Interviewer: The target is a GST C-terminal domain-containing protein from Pseudomonadota, possibly just one domain of it.

Target sequence: MWKGRLTQIPELAQINKVNVLSRMEWLDKELIDREFIAGGYYTVADITAQCAFVMAKAAVDIHIPAELTNLSDWWARVSSRPTARA

Starting minibinder sequence: SSIEEIIEEYEKEFEELLEQAKGNPELQEIIRRLFRFALRLLREHNEEHPEDEEAIEEFFENIFGEMEFVEEFFMNN

Folding the sequences together gives this model.
């Protein structure tokens, strides 16, 4: 029944929402002294995170909390790129 | 180009993911939008850093793992 490779817990839906929020808090801390996730340059690590946030918003209506200022600033930076405006 | 060869290989994996989401058209549309969004960003990245093939392959492996996880989540609802 469960096909998830990382977890097989029956309450997966609630745990996933909590896990996404915890990952945002961790990422916010990582961005304190970095412009992008891997450092000073936009890399595929940022693309991976962008895709994860697009999926989280579309699937479970999760938004970046305004209190996570470093993450919110990062989101504005990566969302302003030309290909993201399409 | 090497990025186009990598993309072509992962398009097969993408089609399998859509087949696994058969019966949930909302999930299929999310997966399609995400894959096309990812391809646009990767092509931009490749223009700026054309020698970064290993990172592109790692990206696809991570994204497919996340998509499989989300599919399992939706199928259990």
């Amino acid at each position: 029944m469960w096909k998830g490779r990382l977890t097989q817990i029956p309450e997966l839906a609630q745990i996933n929402k909590v896990n996404v929020l915890s990952r945002m808090e961790w990422l916010d801390k990582e961005l304190i002294d970095r412009e992008f996730i891997a450092g000073g340059y936009y890399t595929v690590a940022d693309i991976t995170a962008q895709c994860a946030f697009v999926m989280a918003k579309a699937a479970v209506d999760i938004h970046i909390p305004a209190e996570l200022t470093n993450l919110s600033d990062w989101w504005a930076r990566v969302s302003s790129r030309p290909t993201a405006r399409a | 180009s090497s990025i186009e060869e990598i993309i072509e290989e992962y398009e097969k994996e993408f089609e399998e993911l859509l087949e696994q989401a058969k019966g949930n058209p909302e999930l299929q549309e999310i997966i399609r939008r995400l894959f096309r969004f990812a391809l646009r960003l990767l092509r931009e990245h490749n223009e700026e850093h054309p020698e970064d093939e290993e990172a592109i392959e790692e990206f696809f492996e991570n994204i497919f793992g996340e998509m499989e996880f989300v599919e399992e989540f939706f199928m259990n609802n």

Designer: Every structure here is model-generated, and every effect on binding is predicted from those structures, not measured.

Interviewer: The first design carries Leu34Lys + Ile63Val, in the binder's second and third helices. What happens?

Designer: Neither original residue has a known partner, since the starting binder has no reliable placement on the target. Computed binding goes down, and the placement stays uncertain. Both substitutions reduce hydrophobic surface, but no contacts are available to explain the drop.

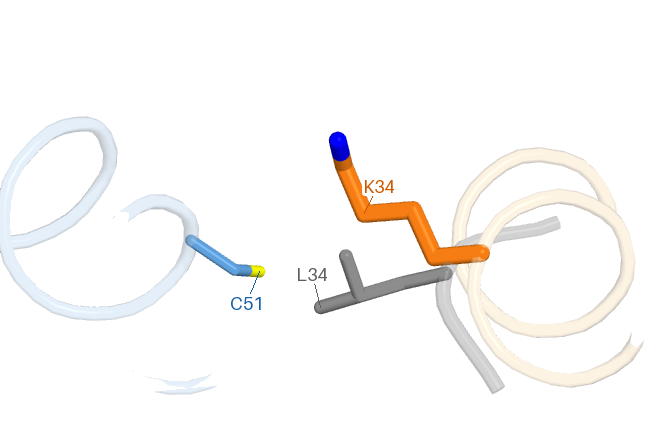
Leu34Lys near target Cys51, with the old binder overlaid on the new pose, the old side chain gray, the new one orange and target residues blue. In every panel, a dashed line is a polar contact in that particular model; only those that persist from model to model count as bonds in the text.

Interviewer: What about Phe37Tyr + Phe59Tyr, adding a hydroxyl to a ring on each of those helices?

Designer: Computed binding falls below that of the start. The binder has no settled position before or after, so I can't say what either hydroxyl meets.

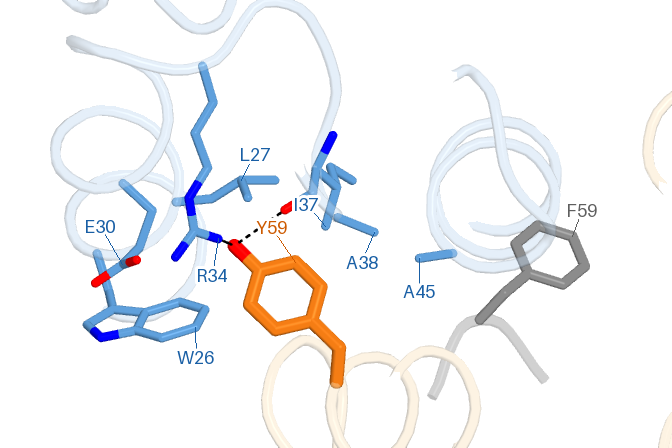
Phe59Tyr with target Trp26, Leu27, Glu30 and Arg34, the old binder overlaid on the new pose.

Interviewer: And Glu72Asp + Phe73Trp, neighbors in the third helix with no established contacts?

Designer: Computed binding is about level. A shorter acid and a larger ring leave the placement unresolved, and the start remains the best design so far.

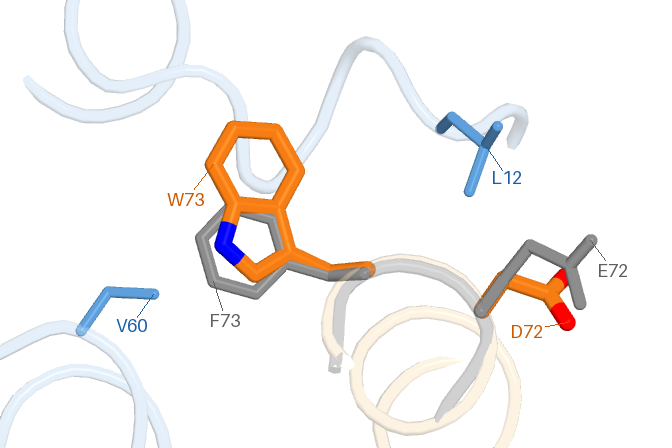
Glu72Asp + Phe73Trp with target Leu12 and Val60, the old binder overlaid on the new pose.

Interviewer: Binder Phe74, on the same helix, has no known partner either. What does Phe74Arg do?

Designer: It sends computed binding down. Trading a hydrophobic ring for a charge could disturb the binder's fold or a docking surface, but without a trustworthy pose that is a guess.

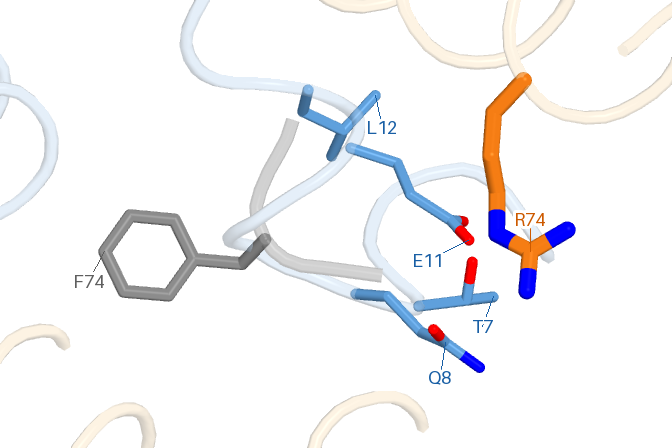
Phe74Arg with target Thr7, Gln8, Glu11 and Leu12, the old binder overlaid on the new pose.

Interviewer: How about Phe69Ala, which cuts another unplaced ring in that helix back to a methyl group?

Designer: Computed binding goes up, and the binder now takes a well-defined position, with its Ala69 against target Ala13. The phenylalanine may have been too bulky to let the helix approach. This becomes the best design so far.

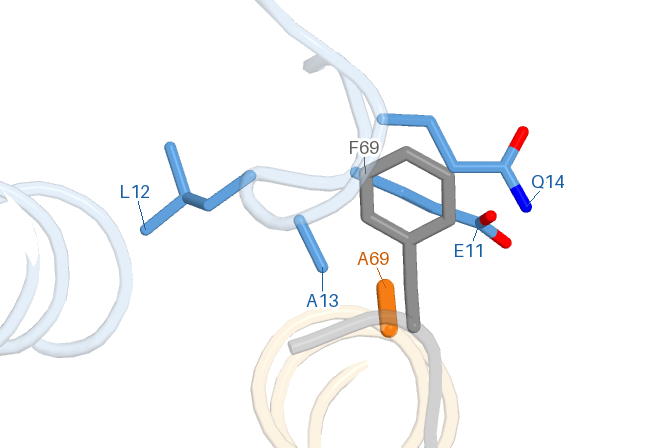
Phe69Ala with target Glu11, Leu12, Ala13 and Gln14, the old binder overlaid on the new pose.

Interviewer: On that background comes Ile30Ser + Ala69His. Binder Ile30, in the second helix, rests against target Ala58, and binder Ala69 against target Ala13.

Designer: Computed binding drops sharply, and the defined pose is gone. Histidine may bring back the crowding suspected with phenylalanine, while serine gives up a hydrophobic contact. Either could be responsible.

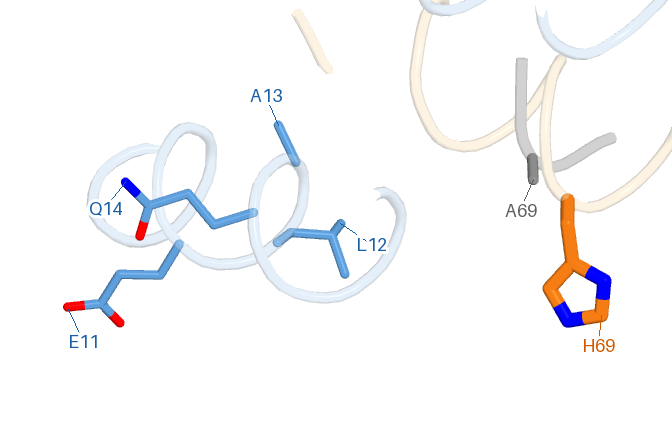
Ala69His with target Glu11, Leu12, Ala13 and Gln14.

Interviewer: Next is Phe37Leu + Ile63Arg. Binder Phe37 lies across target Gln50, Cys51, Val54 and Ala84, and binder Ile63 also meets that cysteine.

Designer: There is a large fall in computed binding, with no dependable placement left. Leucine covers less surface than the ring, and arginine brings a charge to a mostly nonpolar patch. Both are plausible costs, and this pair can't separate them.

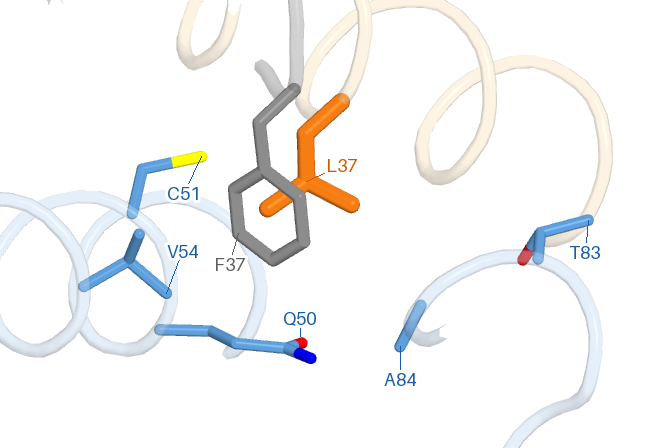
Phe37Leu with target Gln50, Cys51, Val54, Thr83 and Ala84.

Interviewer: What of Phe59Tyr + Glu66Asp in the third helix? Binder Phe59 contacts target Val44 and Ile47, while binder Glu66 lies along target Ala52 and Met55.

Designer: Computed binding goes far down, and the pose becomes uncertain. Tyrosine may not fit beside those hydrophobic residues, and aspartate keeps the charge while shortening the carbon chain that could lie against them.

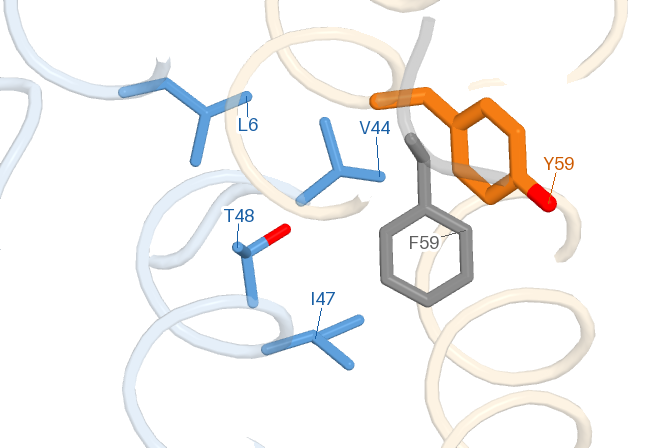
Phe59Tyr with target Leu6, Val44, Ile47 and Thr48, the variant overlaid on the earlier design's pose.

Interviewer: Then Glu66Gln alone, replacing that same glutamate beside target Ala52 and Met55?

Designer: Up goes computed binding, and we keep the substitution. Binder Gln66 retains both contacts, adds target Cys51 and hydrogen-bonds to the backbone of target Thr48. A neutral amide is probably easier to bury here than an acid, and it can donate a hydrogen bond. Elsewhere, binder Leu34 shifts from target Val54 to Cys51, and binder Met67 and Phe74 lose touch with target Met55 and Ala59, respectively.

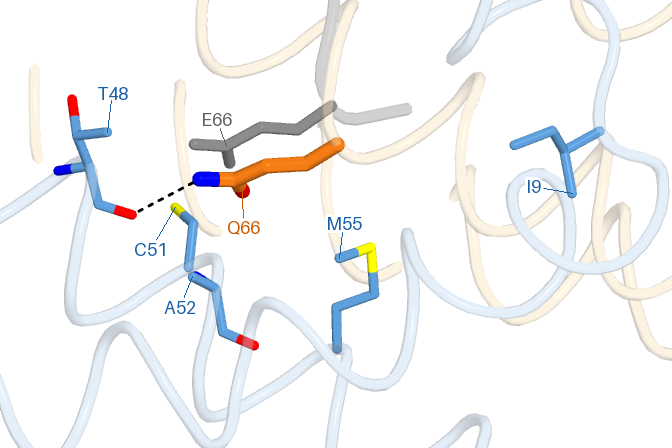
Glu66Gln with target Thr48, Cys51, Ala52 and Met55.

Interviewer: Consider Glu51Asn + Phe73Pro. Binder Glu51 sits in a loop against target Val44, and binder Phe73 leans on target Val60.

Designer: Computed binding plunges, and the binder no longer docks convincingly. Proline is the natural suspect, because it removes the ring and disrupts a helix's backbone hydrogen bonding, though the loop change may contribute.

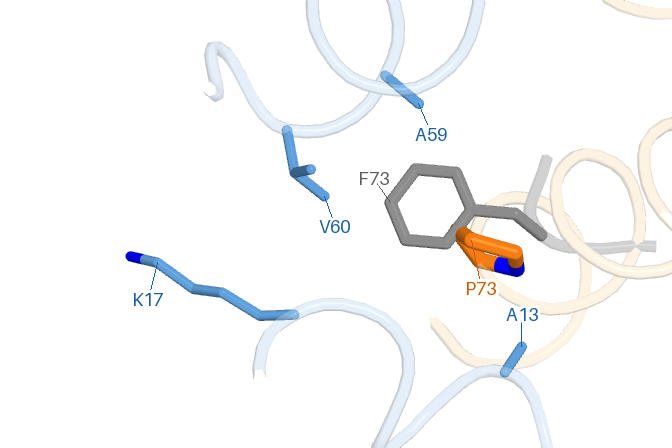
Phe73Pro with target Ala13, Lys17, Ala59 and Val60.

Interviewer: And Leu41Ile + Leu42Gly, in the second helix? Binder Leu41 nestles among target Ile47, Gln50, Thr83 and Ala84, while binder Leu42 only grazes target Val44 and Ile47.

Designer: The result is a steep decline in computed binding and no clear pose. Isoleucine branches closer to the backbone and may fit that site poorly, and glycine tends to destabilize helices.

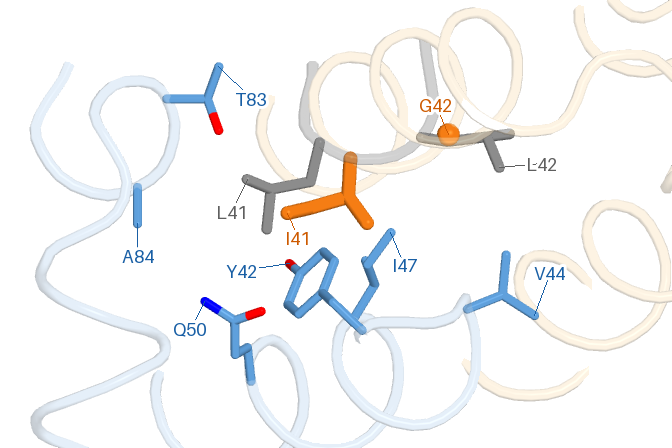
Leu41Ile + Leu42Gly with target Val44, Ile47, Gln50, Thr83 and Ala84, the variant overlaid on the earlier design's pose.

Interviewer: How does Asn62Asp + Ile63Leu fare? These binder residues touch target Thr48 and Cys51, respectively.

Designer: Computed binding hardly moves, so the pair isn't kept. Binder Leu63 still covers the cysteine, while Asp62 only brushes the threonine. Both may be tolerated, or small effects may cancel.

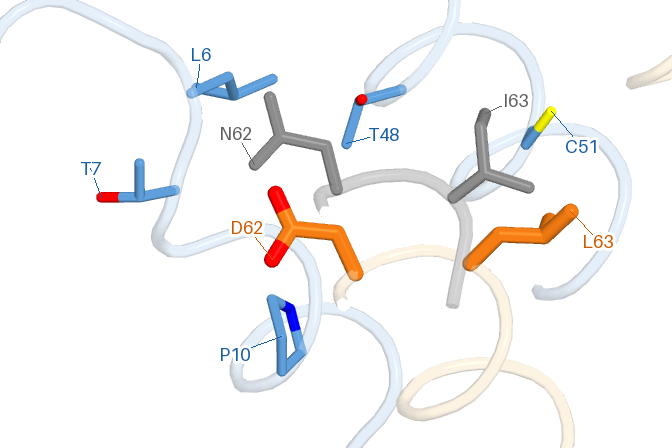
Asn62Asp + Ile63Leu with target Leu6, Thr7, Pro10, Thr48 and Cys51.

Interviewer: Now Ile63Leu + Phe73Tyr, where the old binder residues meet target Cys51 and Val60.

Designer: Computed binding rises, making this the best design so far. Binder Leu63 maintains the cysteine contact, and Tyr73 reaches target Ile15 as well as Val60. That extra reach may explain the gain, although neither substitution is tested alone.

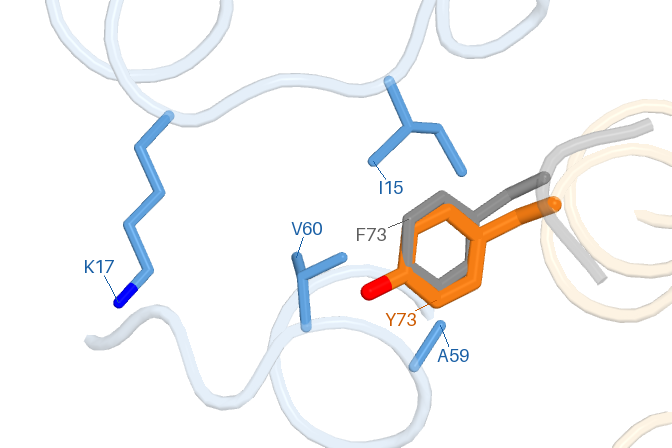
Phe73Tyr with target Ile15, Lys17, Ala59 and Val60.

Interviewer: What about Glu44Arg + Glu58Asp? Binder Glu44, in the second helix, forms a salt bridge with target Arg81 and a hydrogen bond with target Thr83. Binder Glu58, in the third, skims target Lys3.

Designer: Computed binding stays about the same, and neither is adopted. Binder Arg44 still lies against the threonine but loses both polar interactions, and Asp58 has no lasting contact. Binder Phe74 regains target Ala59, which might compensate, or the salt bridge may simply be worth little.

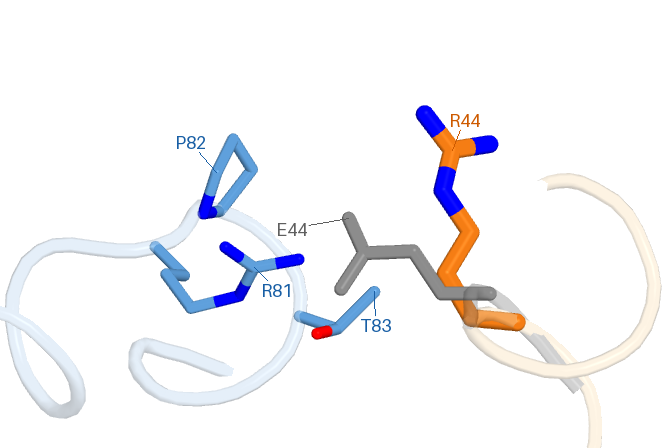
Glu44Arg with target Arg81, Pro82 and Thr83.

Interviewer: Next, Ile30Lys + Arg40Ile, both in the second helix. Binder Ile30 contacts target Ala58, and binder Arg40 hydrogen-bonds to the backbone of target Thr83 and touches target Ala86.

Designer: That takes computed binding down. Binder Lys30 scarcely reaches its alanine, and Ile40 touches the threonine but has no side-chain hydrogen bond to offer. The binder also loses the Glu44 salt bridge and Leu41's contact with target Gln50. Together these losses seem to outweigh binder Phe74 picking up target Ala59.

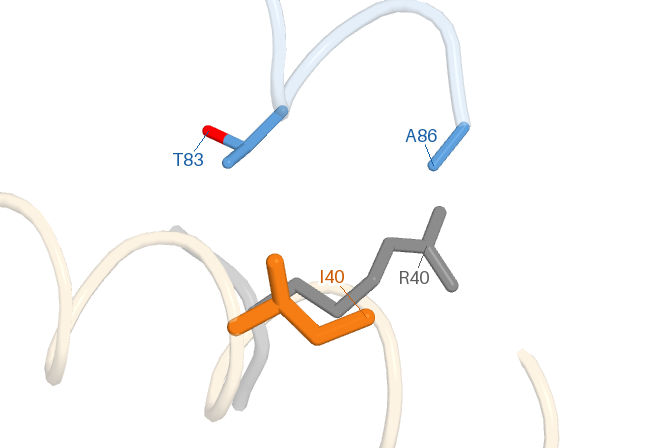
Arg40Ile with target Thr83 and Ala86.

Interviewer: And Glu26Arg + Leu34Thr, on that same helix? Binder Glu26 has no consistent partner, while binder Leu34 touches target Cys51, Val54 and Met55.

Designer: Computed binding climbs, and both are carried forward. Binder Arg26 hydrogen-bonds to the backbone of target Ala58 and Ala59, near the end of a helix, where free carbonyls tend to welcome a positive donor. Binder Thr34 keeps the cysteine and methionine but lets go of the valine. Its smaller size may allow closer seating, as binder Ile30 gains target Ala59 and binder Met67 regains target Met55. The credit can't be divided.

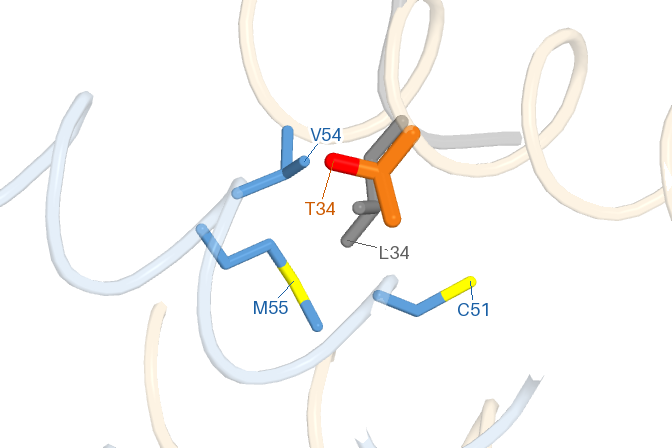
Leu34Thr with target Cys51, Val54 and Met55.

Interviewer: Then Ala55Gly + Phe59Ala, in the third helix. Binder Ala55 just reaches target Val44, and binder Phe59 covers target Val44, Ile47 and Thr48.

Designer: Computed binding goes up, giving a new best design so far. Binder Gly55 and Ala59 both graze the valine, and the alanine lightly meets the threonine too. Binder His45 moves from target Tyr42 and Thr43 onto Val44, binder Arg40 gains target Ala86, and binder Asn62 gains target Thr48, while binder Glu48 loses a salt bridge to target Arg81. Less bulk may let the helices settle better, which would fit the drops seen in both designs with tyrosine at binder position 59.

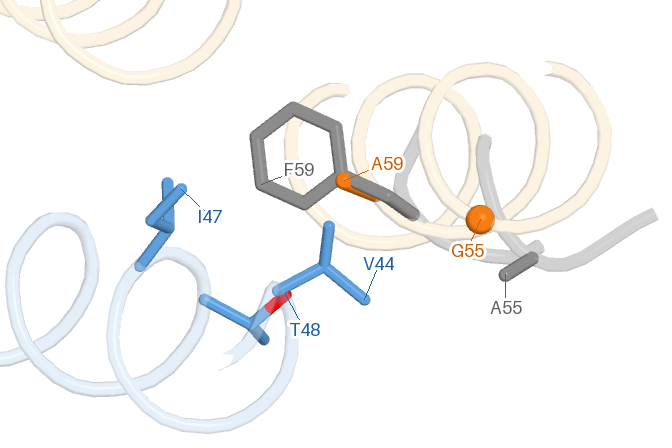
Ala55Gly + Phe59Ala with target Val44, Ile47 and Thr48.

Interviewer: What does Leu41Lys + Tyr73His do? Binder Leu41 is still among target Ile47, Gln50, Thr83 and Ala84, and binder Tyr73 is against target Val60.

Designer: It lowers computed binding greatly. Binder Lys41 keeps only the isoleucine among those partners, picks up target Tyr42 and sits near the like-charged target Arg81. Binder His73 retains the valine and hydrogen-bonds to the backbone of target Ala59, but binder Arg26 loses its own bond there, and binder Phe37 loses target Val54 and Ala84. Repulsion and lost packing around the lysine are a likely cause, though it isn't isolated.

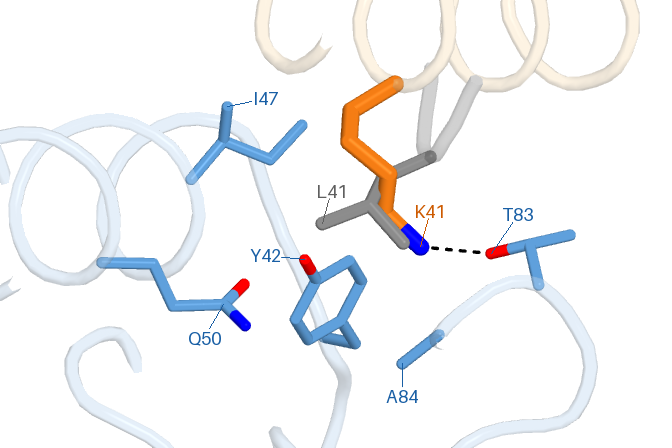
Leu41Lys with target Tyr42, Ile47, Gln50, Thr83 and Ala84.

Interviewer: And Leu41Ile on its own, starting from those same leucine contacts?

Designer: Computed binding goes down heavily. The pose shifts, and binder Ile41 meets target Tyr42 and Ile47, leaving Gln50, Thr83 and Ala84 behind. Isoleucine matches leucine in size and hydrophobicity, so shape appears to be what matters. This also suggests that the earlier designs changing this position could have fallen on that account alone.

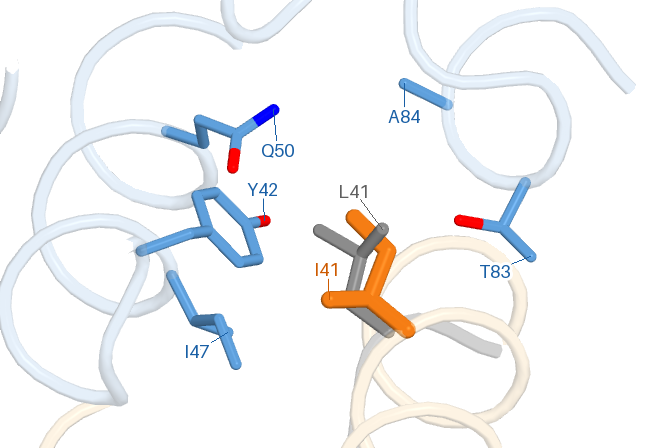
Leu41Ile with target Tyr42, Ile47, Gln50, Thr83 and Ala84.

Interviewer: Which design comes out best overall?

Designer: The one carrying Glu26Arg + Leu34Thr + Ala55Gly + Phe59Ala + Ile63Leu + Glu66Gln + Phe69Ala + Phe73Tyr. Its computed binding is far above the start's, and its interface is predicted with confidence.

Final sequence: SSIEEIIEEYEKEFEELLEQAKGNPRLQEIIRRTFRFALRLLREHNEEHPEDEEGIEEAFENLFGQMEAVEEYFMNN

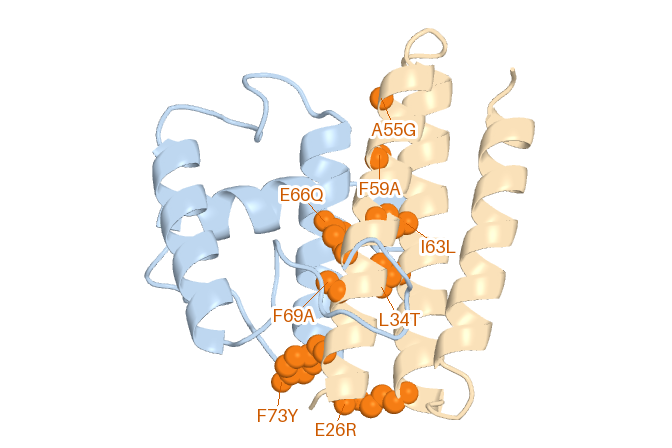
The whole final complex, with the target pale blue, the binder pale orange and side chains that differ from the start as orange spheres.

Interviewer: So what does this target want from a binder?

Designer: The predictions favor two helices laid over a largely nonpolar surface. On the binder's second helix, the clearest preference is leucine at 41, fitting among target Ile47, Gln50, Thr83 and Ala84. Beside it, binder Phe37 spans target Gln50, Cys51, Val54 and Ala84, binder Ile30 covers target Ala58 and Ala59, and a compact Thr34 meets target Met55. At the edges, binder Arg26 and Arg40 donate hydrogen bonds to the target's backbone. Binder Glu44 pairs with target Arg81, though that bridge looks dispensable.

On the third helix, the predictions favor leucine or isoleucine at 63 over target Cys51, a neutral glutamine at 66 by target Met55, and an aromatic ring at 73 against target Val60. Binder Met67, Val70 and Phe74 extend the hydrophobic cover over target Met55 and Ala59. Small side chains are favored at binder position 69 and, on paired evidence, at 55 and 59.

They argue against isoleucine at binder position 41, an acid at 66 and a bulky ring at 69. Less certainly, because these changes came in pairs, they also disfavor positive charges at 30, 41 or 63, tyrosine at 59, glycine at 42 and proline at 73.